# Editing a nanobody against a Providencia nuclear transport factor 2 family protein

The target was a nuclear transport factor 2 family protein from Providencia.

Target sequence: MTNAQWVTQALNVVLGEDIGSLSVAKQYFSDKYIQVVDGKQINFNEFIAHLQVLKEATESIVITIKSIAEGDGCVHTQHLAKATKKDGSISEFEVFACFQIEDGKIIGHVFNPVINL

Starting nanobody, numbered sequentially like the target: QVQLQESGGGLVQAGGSLRLSCATSTHLRDLLSVAWFRQAPGKEREFVAVLDLVWGFTDYANSVKNRFTISRDNAKNTVYLQMNSLKPEDTAVYYCAASDEYKYWENSDNYGNWGQGTQVTVSS

Predicted structure:
């Protein structure tokens, strides 16, 4: 499995199908994980806590990869996150992200949400 | 210490509109979420709306959906609550609250920073 395939699976499972599951997230993400969004740094526990809040606020989140490229230890994605809220309304976000991988786990994630579609 | 200051409250006729502002003493990017709560006399404080400042996700109490909109202006370090189609039942003191932790957004106990409130009165 390539790093790009691994990140694709992580996005679909951890942010989608099994959103908010600590045990599932630990399969893909390191406990050293650091996320940087718009200059704000959050750790693994904060990342999981945020996913649990999003799970409570949504009916589903579906990830669509628009483009993906990998280098040595890094995966870059352009992806859509489509959130269906409990009332059936839709929020959609286009995300440009860089995932850093070490020892088969994601240790870093940098992204800036570009557009609420 | 984050300081929050609400403004924009007042008296308005039913069906009218108001925009509340929540000015923060820090950059919005240093916060994870900003929410609006309201409290009518003799009632518990209730959730109104939340803005997730990291992902841009918004959510609303059922009683205000499609009438209220939460938004932000990062340059002014301000979060807004646009209130349209106001009803007498919307009469309350409105509070903004900010969090630097991810916890369930609708629980007021999960916010460590609060404004002093602004009165909104909707007459029929």
């Amino acid at each position: 499995m390539t790093n790009a395939q691994w990140v694709t699976q992580a996005l679909n499972v951890v942010l989608g199908e099994d959103i908010g599951s600590l045990s599932v997230a630990k399969q893909y993400f390191s406990d050293k994980y650091i996320q940087v969004v718009d200059g704000k740094q959050i750790n693994f526990n904060e990342f999981i806590a945020h996913l649990q809040v999003l799970k409570e606020a949504t009916e589903s989140i579906v990830i669509t990869i628009k483009s993906i490229a990998e280098g040595d230890g890094c995966v870059h994605t352009q992806h859509l996150a489509k959130a269906t809220k409990k009332d059936g309304s839709i929020s959609e976000f286009e995300v440009f992200a860089c995932f850093q991988i070490e020892d088969g786990k994601i240790i870093g994630h940098v992204f800036n949400p570009v557009i609420n579609l | 210490q984050v300081q929050l200051q609400e403004s924009g409250g007042g008296l308005v006729q039913a069906g009218g509109s108001l925009r509340l502002s929540c000015a923060t003493s820090t950059h919005l990017r240093d916060l994870l979420s900003v929410a609006w709560f309201r409290q009518a006399p003799g009632k518990e404080r209730e959730f109104v709306a939340v803005l997730d400042l990291v992902w841009g996700f918004t959510d609303y109490a059922n009683s205000v959906k499609n009438r209220f909109t939460i938004s932000r202006d990062n340059a002014k370090n301000t979060v807004y609550l646009q209130m349209n189609s106001l009803k007498p039942e919307d009469t309350a003191v409105y509070y903004c609250a900010a969090s630097d932790e991810y916890k369930y957004w609708e629980n007021s106990d999960n916010y460590g920073n609060w404004g002093q409130g602004t009165q909104v009165t909707v007459s029929s």

All structures and outcomes described here are predictions from a structural model, unverified by measurement.

## R29S

The first variant carried R29S. Predicted binding was essentially unaffected, so the starting design remained the incumbent, the best design so far. In the binder's CDR1, R29 had only grazed target D38 and K40. Serine rested against D38, while binder L32 lost touch with K40. The long, charged arginine apparently contributed little.

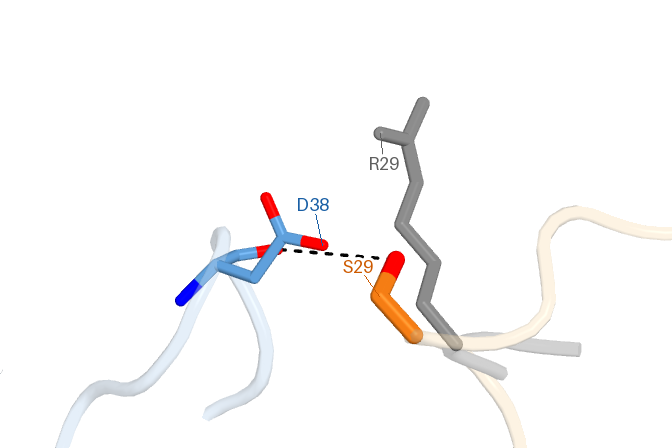
R29S beside target D38, with the old side chain in gray, the new one in orange and the target in blue. Throughout, dashed lines are the polar contacts of just the one model drawn; the text goes by what most predictions agree on, which may be fewer bonds.

## Y102F

The Y102F variant looked like a large improvement in the model and became the incumbent. In CDR3, tyrosine had lain against target A49 and H50. Phenylalanine kept those helix contacts and also reached I42 and E46. Removing the hydroxyl probably let the ring settle more fully against this surface.

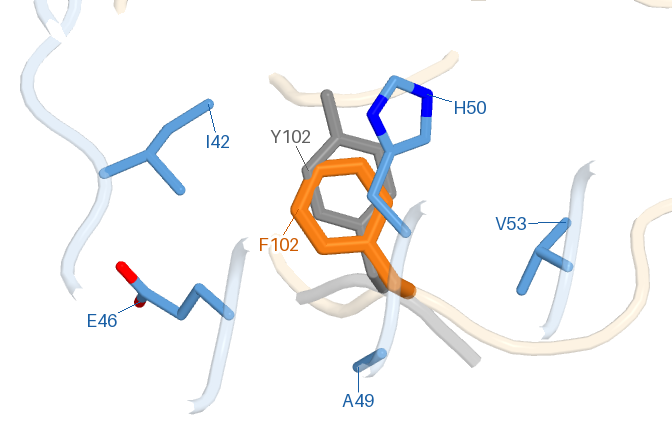
Y102F with target I42, E46, A49, H50 and V53.

## G56H/F57W/F102I

For G56H/F57W/F102I, predicted binding was far weaker than the incumbent's. In CDR2, G56 had lightly touched target F93 and N116, and F57 had nestled against target L54, A57, T58, K85 and F93. Binder F102 had covered the patch around H50. The variant could not be placed reliably on the target, so its contacts offered no explanation, and no single edit could be blamed.

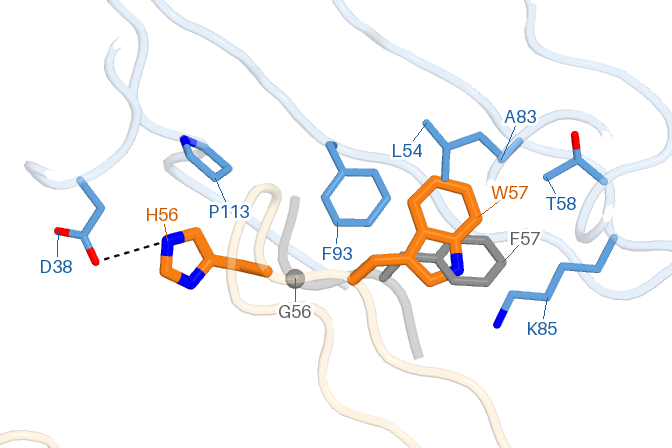
G56H and F57W with target D38, L54, T58, A83, K85, F93 and P113.

## W55Y

W55Y was predicted to reduce binding sharply and was discarded. This CDR2 tryptophan had sat among target L15, H50, L54, I61, A81 and F93, a largely hydrophobic pocket. Tyrosine retained H50 and L54, met F111 and hydrogen-bonded to Q35, but lost the rest. A hydroxyl is costly to strip of water, and the new bond may not have repaid its burial.

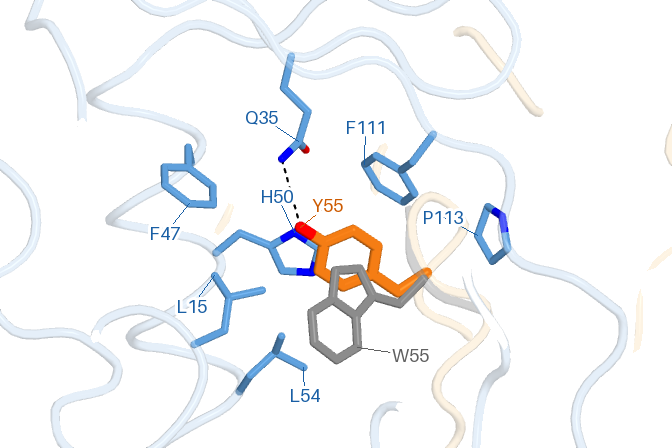
W55Y with target L15, Q35, F47, H50, L54, F111 and P113.

## D52N

D52N amounted to a severe downgrade in predicted binding and was rejected. The CDR2 aspartate had touched and hydrogen-bonded to target H50, whereas asparagine yielded no dependable binding geometry. Because these side chains are nearly the same size, the result suggested that the carboxylate itself mattered, perhaps as a strong acceptor for the histidine.

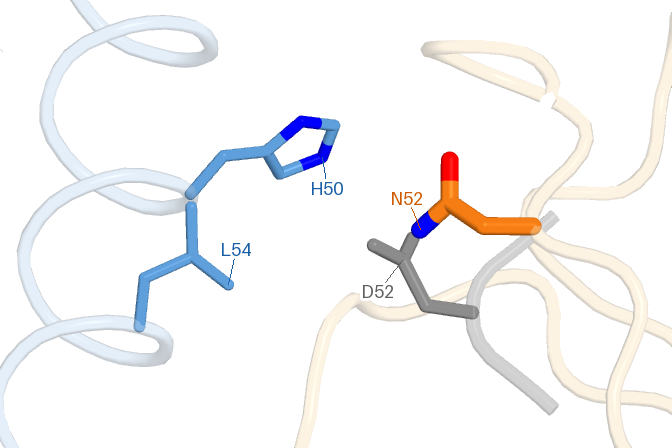
D52N with target H50 and L54.

## L32Y

Next, L32Y was examined. It enhanced predicted binding and was carried forward. The CDR1 leucine had contacted only target K40. Tyrosine kept that contact and extended to E46, touching it and forming a hydrogen bond. A flat ring suits the hydrocarbon stem of a lysine, although this variant alone could not separate the ring's contribution from the hydroxyl's.

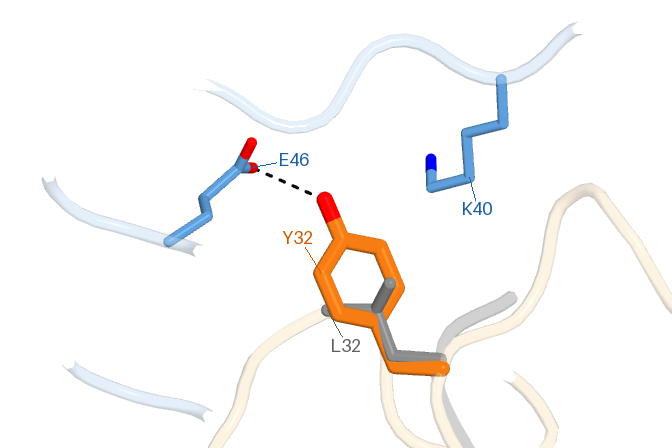
L32Y with target K40 and E46.

## K103W

The K103W variant looked like a large step backward in the model and was dropped. At this CDR3 position, lysine and tryptophan alike merely brushed target V53, so the added bulk bought no new contact. Elsewhere, binder W55 lost target I61. These small differences did not account for the size of the loss.

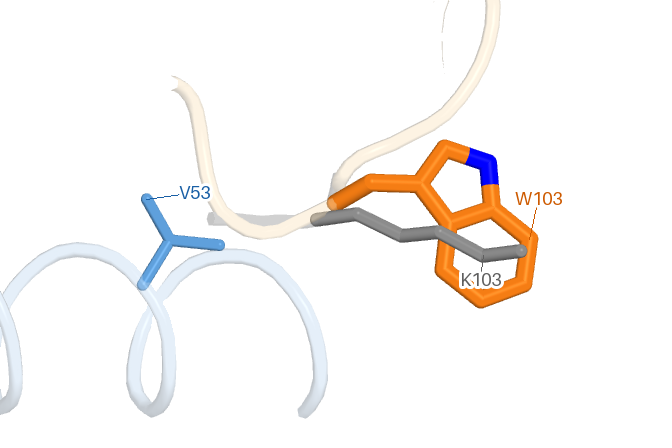
K103W beside target V53.

## R29S/F102D

With R29S/F102D, predicted binding was stronger than the incumbent's, and both edits were kept. Binder R29 had hydrogen-bonded to the backbone of target D38, whereas S29 lay against K40 and bonded to it through its own backbone. Binder D102 gave up the ring's contacts with target E46 and A49 but added a hydrogen bond to H50.

The whole nanobody also shifted. The backbones of binder L31 and V54 gained hydrogen bonds to target K40 and Q35, respectively, and W55 bonded to Q35. Some packing was lost, including that of binder V54 on target I42 and W55 on I61. The earlier neutrality of R29S hinted that the aspartate mattered more, but F102D was never tested alone.

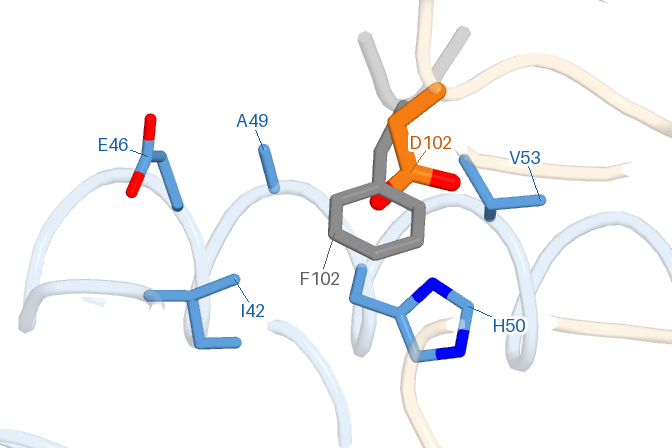
F102D with target I42, E46, A49, H50 and V53.

## S29F

S29F was predicted to reduce binding and was not kept. Phenylalanine preserved the backbone bond to target K40 and spread over the D38–G39 loop. However, binder L31 and Y32 lost their contacts with K40, and new contacts from binder F57 and D59 evidently did not compensate. The rigid ring may have displaced its CDR1 neighbors.

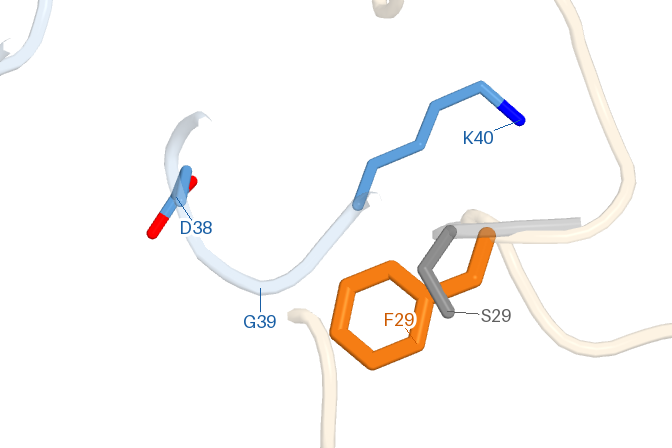
S29F with target D38, G39 and K40.

## T58V

T58V was a neutral edit for predicted binding, and the incumbent stood. This CDR2 threonine had engaged target N116 through both backbone and side chain. Valine, similar in shape but lacking a hydroxyl, kept only the backbone bond. Nearby contacts rearranged, with binder D59 gaining a hydrogen bond to target S91. The hydroxyl therefore seemed dispensable.

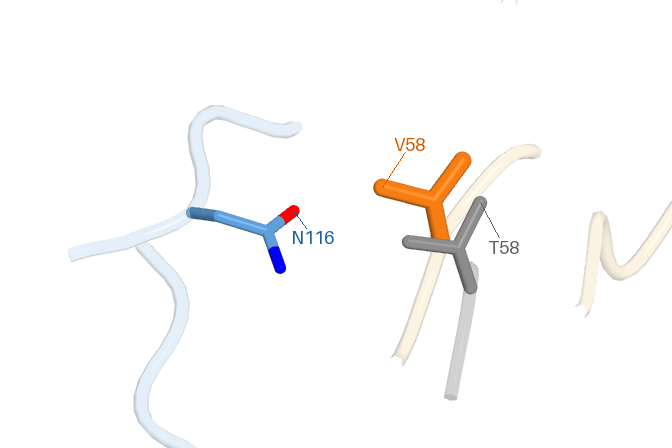
T58V beside target N116.

## S29D/D52G

When S29D/D52G was examined, predicted binding was greatly diminished, and the pair was rejected. Binder D29 kept the backbone bond to target K40 but no longer rested against it. G52 had no side chain with which to hold target H50, which bonded to binder W55 instead. Binder Y32 also lost K40 and E46. The result agreed with a need for D52, although S29D may have contributed.

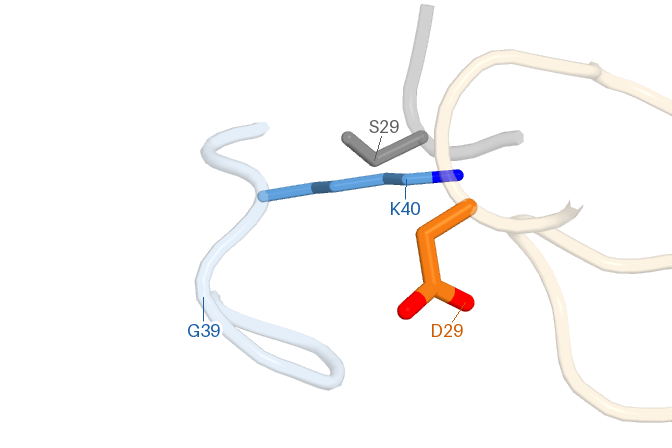
S29D with target G39 and K40.

## Y32L

The reversion Y32L looked like a step backward in the model, so tyrosine stayed. Leucine scarcely reached target K40 and could not hydrogen-bond to E46, and binder S29 lost its packing against K40 too. Tyrosine had now outperformed leucine both before and after the nanobody shifted.

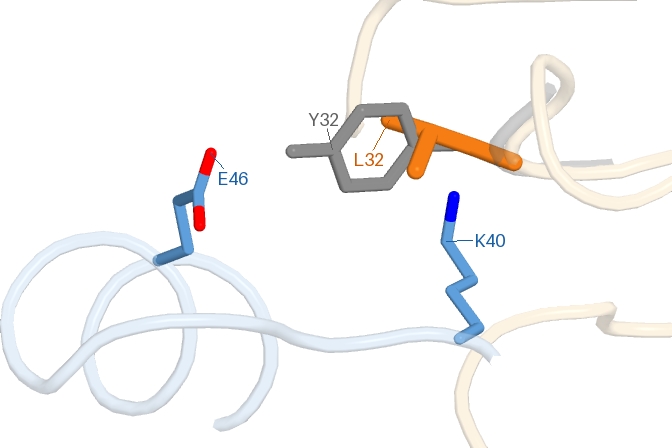
Y32L with target K40 and E46.

## Y32F

For Y32F, predicted binding was on par with that of the incumbent, which was retained. Phenylalanine still lay against target K40 but lacked the hydrogen bond to E46. Together with the leucine results, this pointed to the aromatic ring as the useful feature. An exposed hydrogen bond often adds little because water can supply an equivalent one.

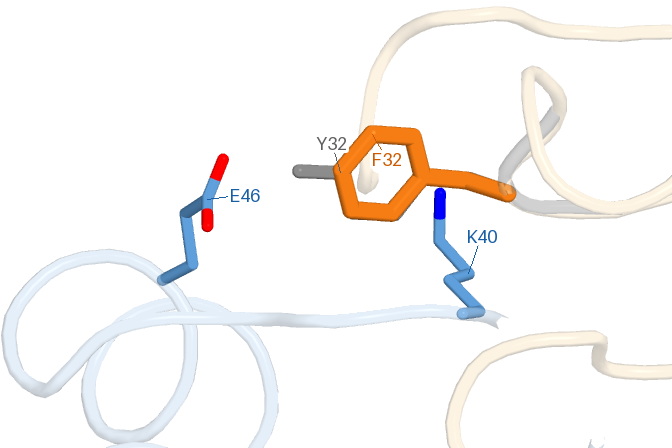
Y32F with target K40 and E46.

## Y32D/D52T

Y32D/D52T was predicted to reduce binding greatly and was discarded. Neither new residue held a lasting contact, so the ring on target K40 and the carboxylate on H50 vanished together. The backbone bonds from binder L31 to K40 and binder V54 to Q35 also went. Either edit could have caused the damage. Notably, placing an aspartate near a lysine did not produce a salt bridge.

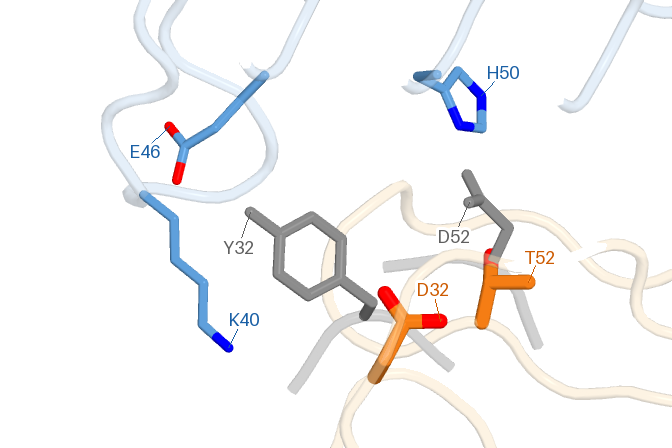
Y32D/D52T with target K40, E46 and H50.

## W55F/D100S/Y104P

W55F/D100S/Y104P was an upgrade in predicted binding and became the incumbent. Binder F55 retained tryptophan's contacts with target F47, H50, L51, L54 and F111. It lost L15 and the backbone bond to V114, and touched Q35 without hydrogen-bonding to it. In CDR3, position 100 made no stable contact before or after, while P104 lay against target V53 and E56, where tyrosine had met E56 and A57. Binder Y32 lost its bond to E46, and D59 gained one to S91.

Phenylalanine plausibly suited the hydrophobic pocket, and proline may have stiffened CDR3, but the gain could not be assigned to any one edit.

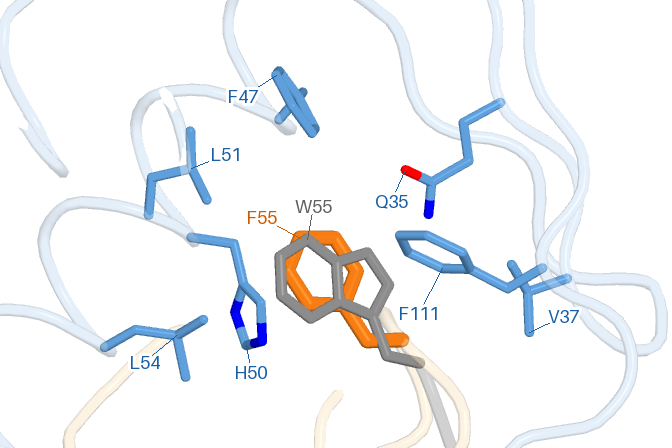
W55F with target Q35, V37, F47, H50, L51, L54 and F111.

## D30Y/F55Y/G56L

The D30Y/F55Y/G56L variant greatly diminished predicted binding and was rejected. Binder D30 had skimmed target K40, and Y30 found no steady partner. Binder Y55 touched target I42, H50 and F111 but lost Q35, F47, L51 and L54. L56 pressed against target V37 and D38, where glycine had hardly made contact, and the bond from binder D52 to H50 disappeared. The loss echoed W55Y, though the other edits may have shared responsibility.

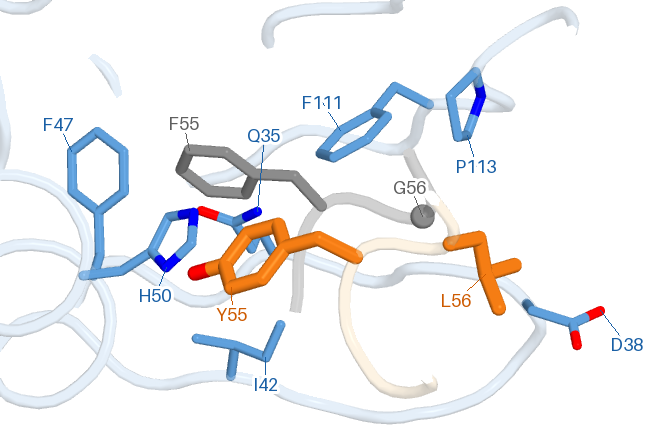
F55Y and G56L with target Q35, D38, I42, F47, H50, F111 and P113.

## L31D/G56Y

L31D/G56Y looked like a setback in the model and was not kept. Binder D31 preserved leucine's backbone bond to target K40. Y56 reached beyond glycine's faint contacts to lie against target V37 and D38, hydrogen-bonding to the latter. Meanwhile, binder T58 lost its backbone bond to target N116, and binder S29 and W105 lost packing against K40 and V53, respectively. Bulk at position 56 may have unseated CDR2, but the effect of L31D was not separable.

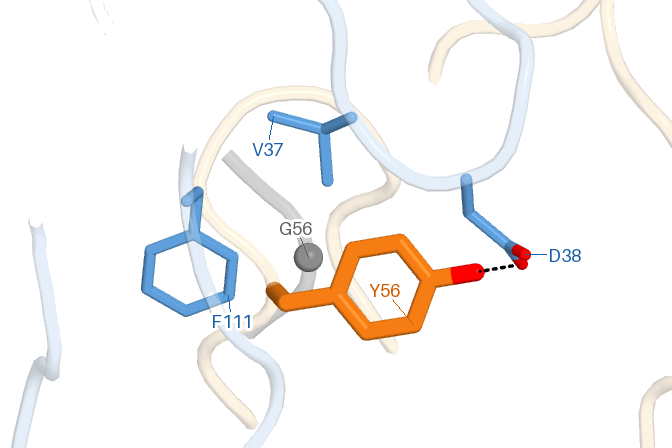
G56Y with target V37, D38 and F111.

## V54Q

With V54Q, predicted binding was about equal to the incumbent's, and valine stayed. In CDR2, glutamine kept the backbone bond to target Q35 and the contact with H50. It added a hydrogen bond to K40, but binder S29 stopped resting against that lysine, so one contact may simply have replaced another.

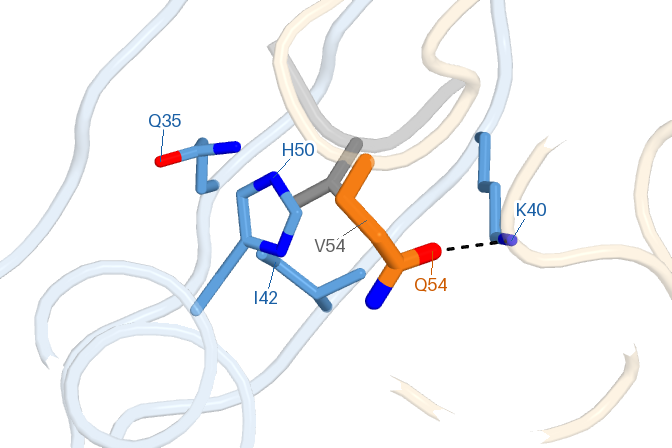
V54Q with target Q35, K40, I42 and H50.

## The best design

The best design was the one produced by W55F/D100S/Y104P. Relative to the start, it carried R29S/L32Y/W55F/D100S/Y102D/Y104P. It had a confidently modelled interface and was predicted to bind far better.

Final sequence: QVQLQESGGGLVQAGGSLRLSCATSTHLSDLYSVAWFRQAPGKEREFVAVLDLVFGFTDYANSVKNRFTISRDNAKNTVYLQMNSLKPEDTAVYYCAASSEDKPWENSDNYGNWGQGTQVTVSS

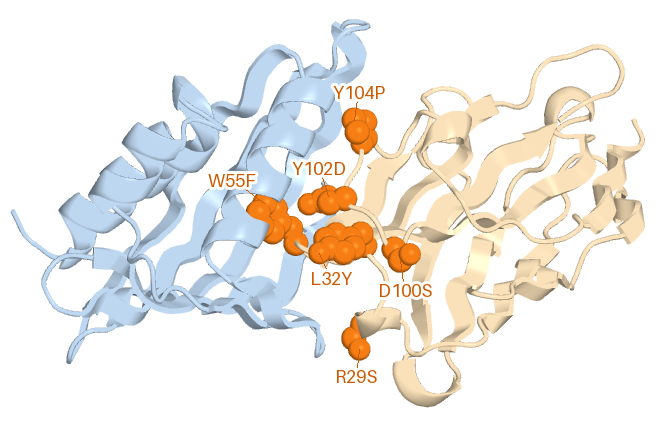
The final complex, with the target in pale blue, the binder in pale orange and side chains that differ from the start as orange spheres.

## What the target wants from a binder

The predictions favored a hydroxyl-free aromatic residue at binder position 55, seated among target F47, H50, L51, L54 and F111. They also favored aspartates at binder positions 52 and 102, both hydrogen-bonded to target H50. The evidence was firmest at 52, where even asparagine fared badly. At 102, phenylalanine had also served well before the nanobody shifted.

Around target K40, the model preferred an aromatic ring at binder position 32, with or without a hydroxyl, and serine over phenylalanine at 29. Binder positions 54 and 58 bonded through their backbones and tolerated the replacements tried. Binder F57, P104 and W105 covered the target helix from V53 to A57, while binder D59 and E106 formed salt bridges with target K85, and binder R72 formed one with D38. None of these supporting residues was tested individually.

The predictions argued against tyrosine at binder position 55, removal of the carboxylate at 52 and tryptophan at 103. Replacing G56 with a larger residue also accompanied a loss every time, though always alongside other edits. Throughout, a new hydrogen bond or a larger side chain was no guarantee of better predicted binding.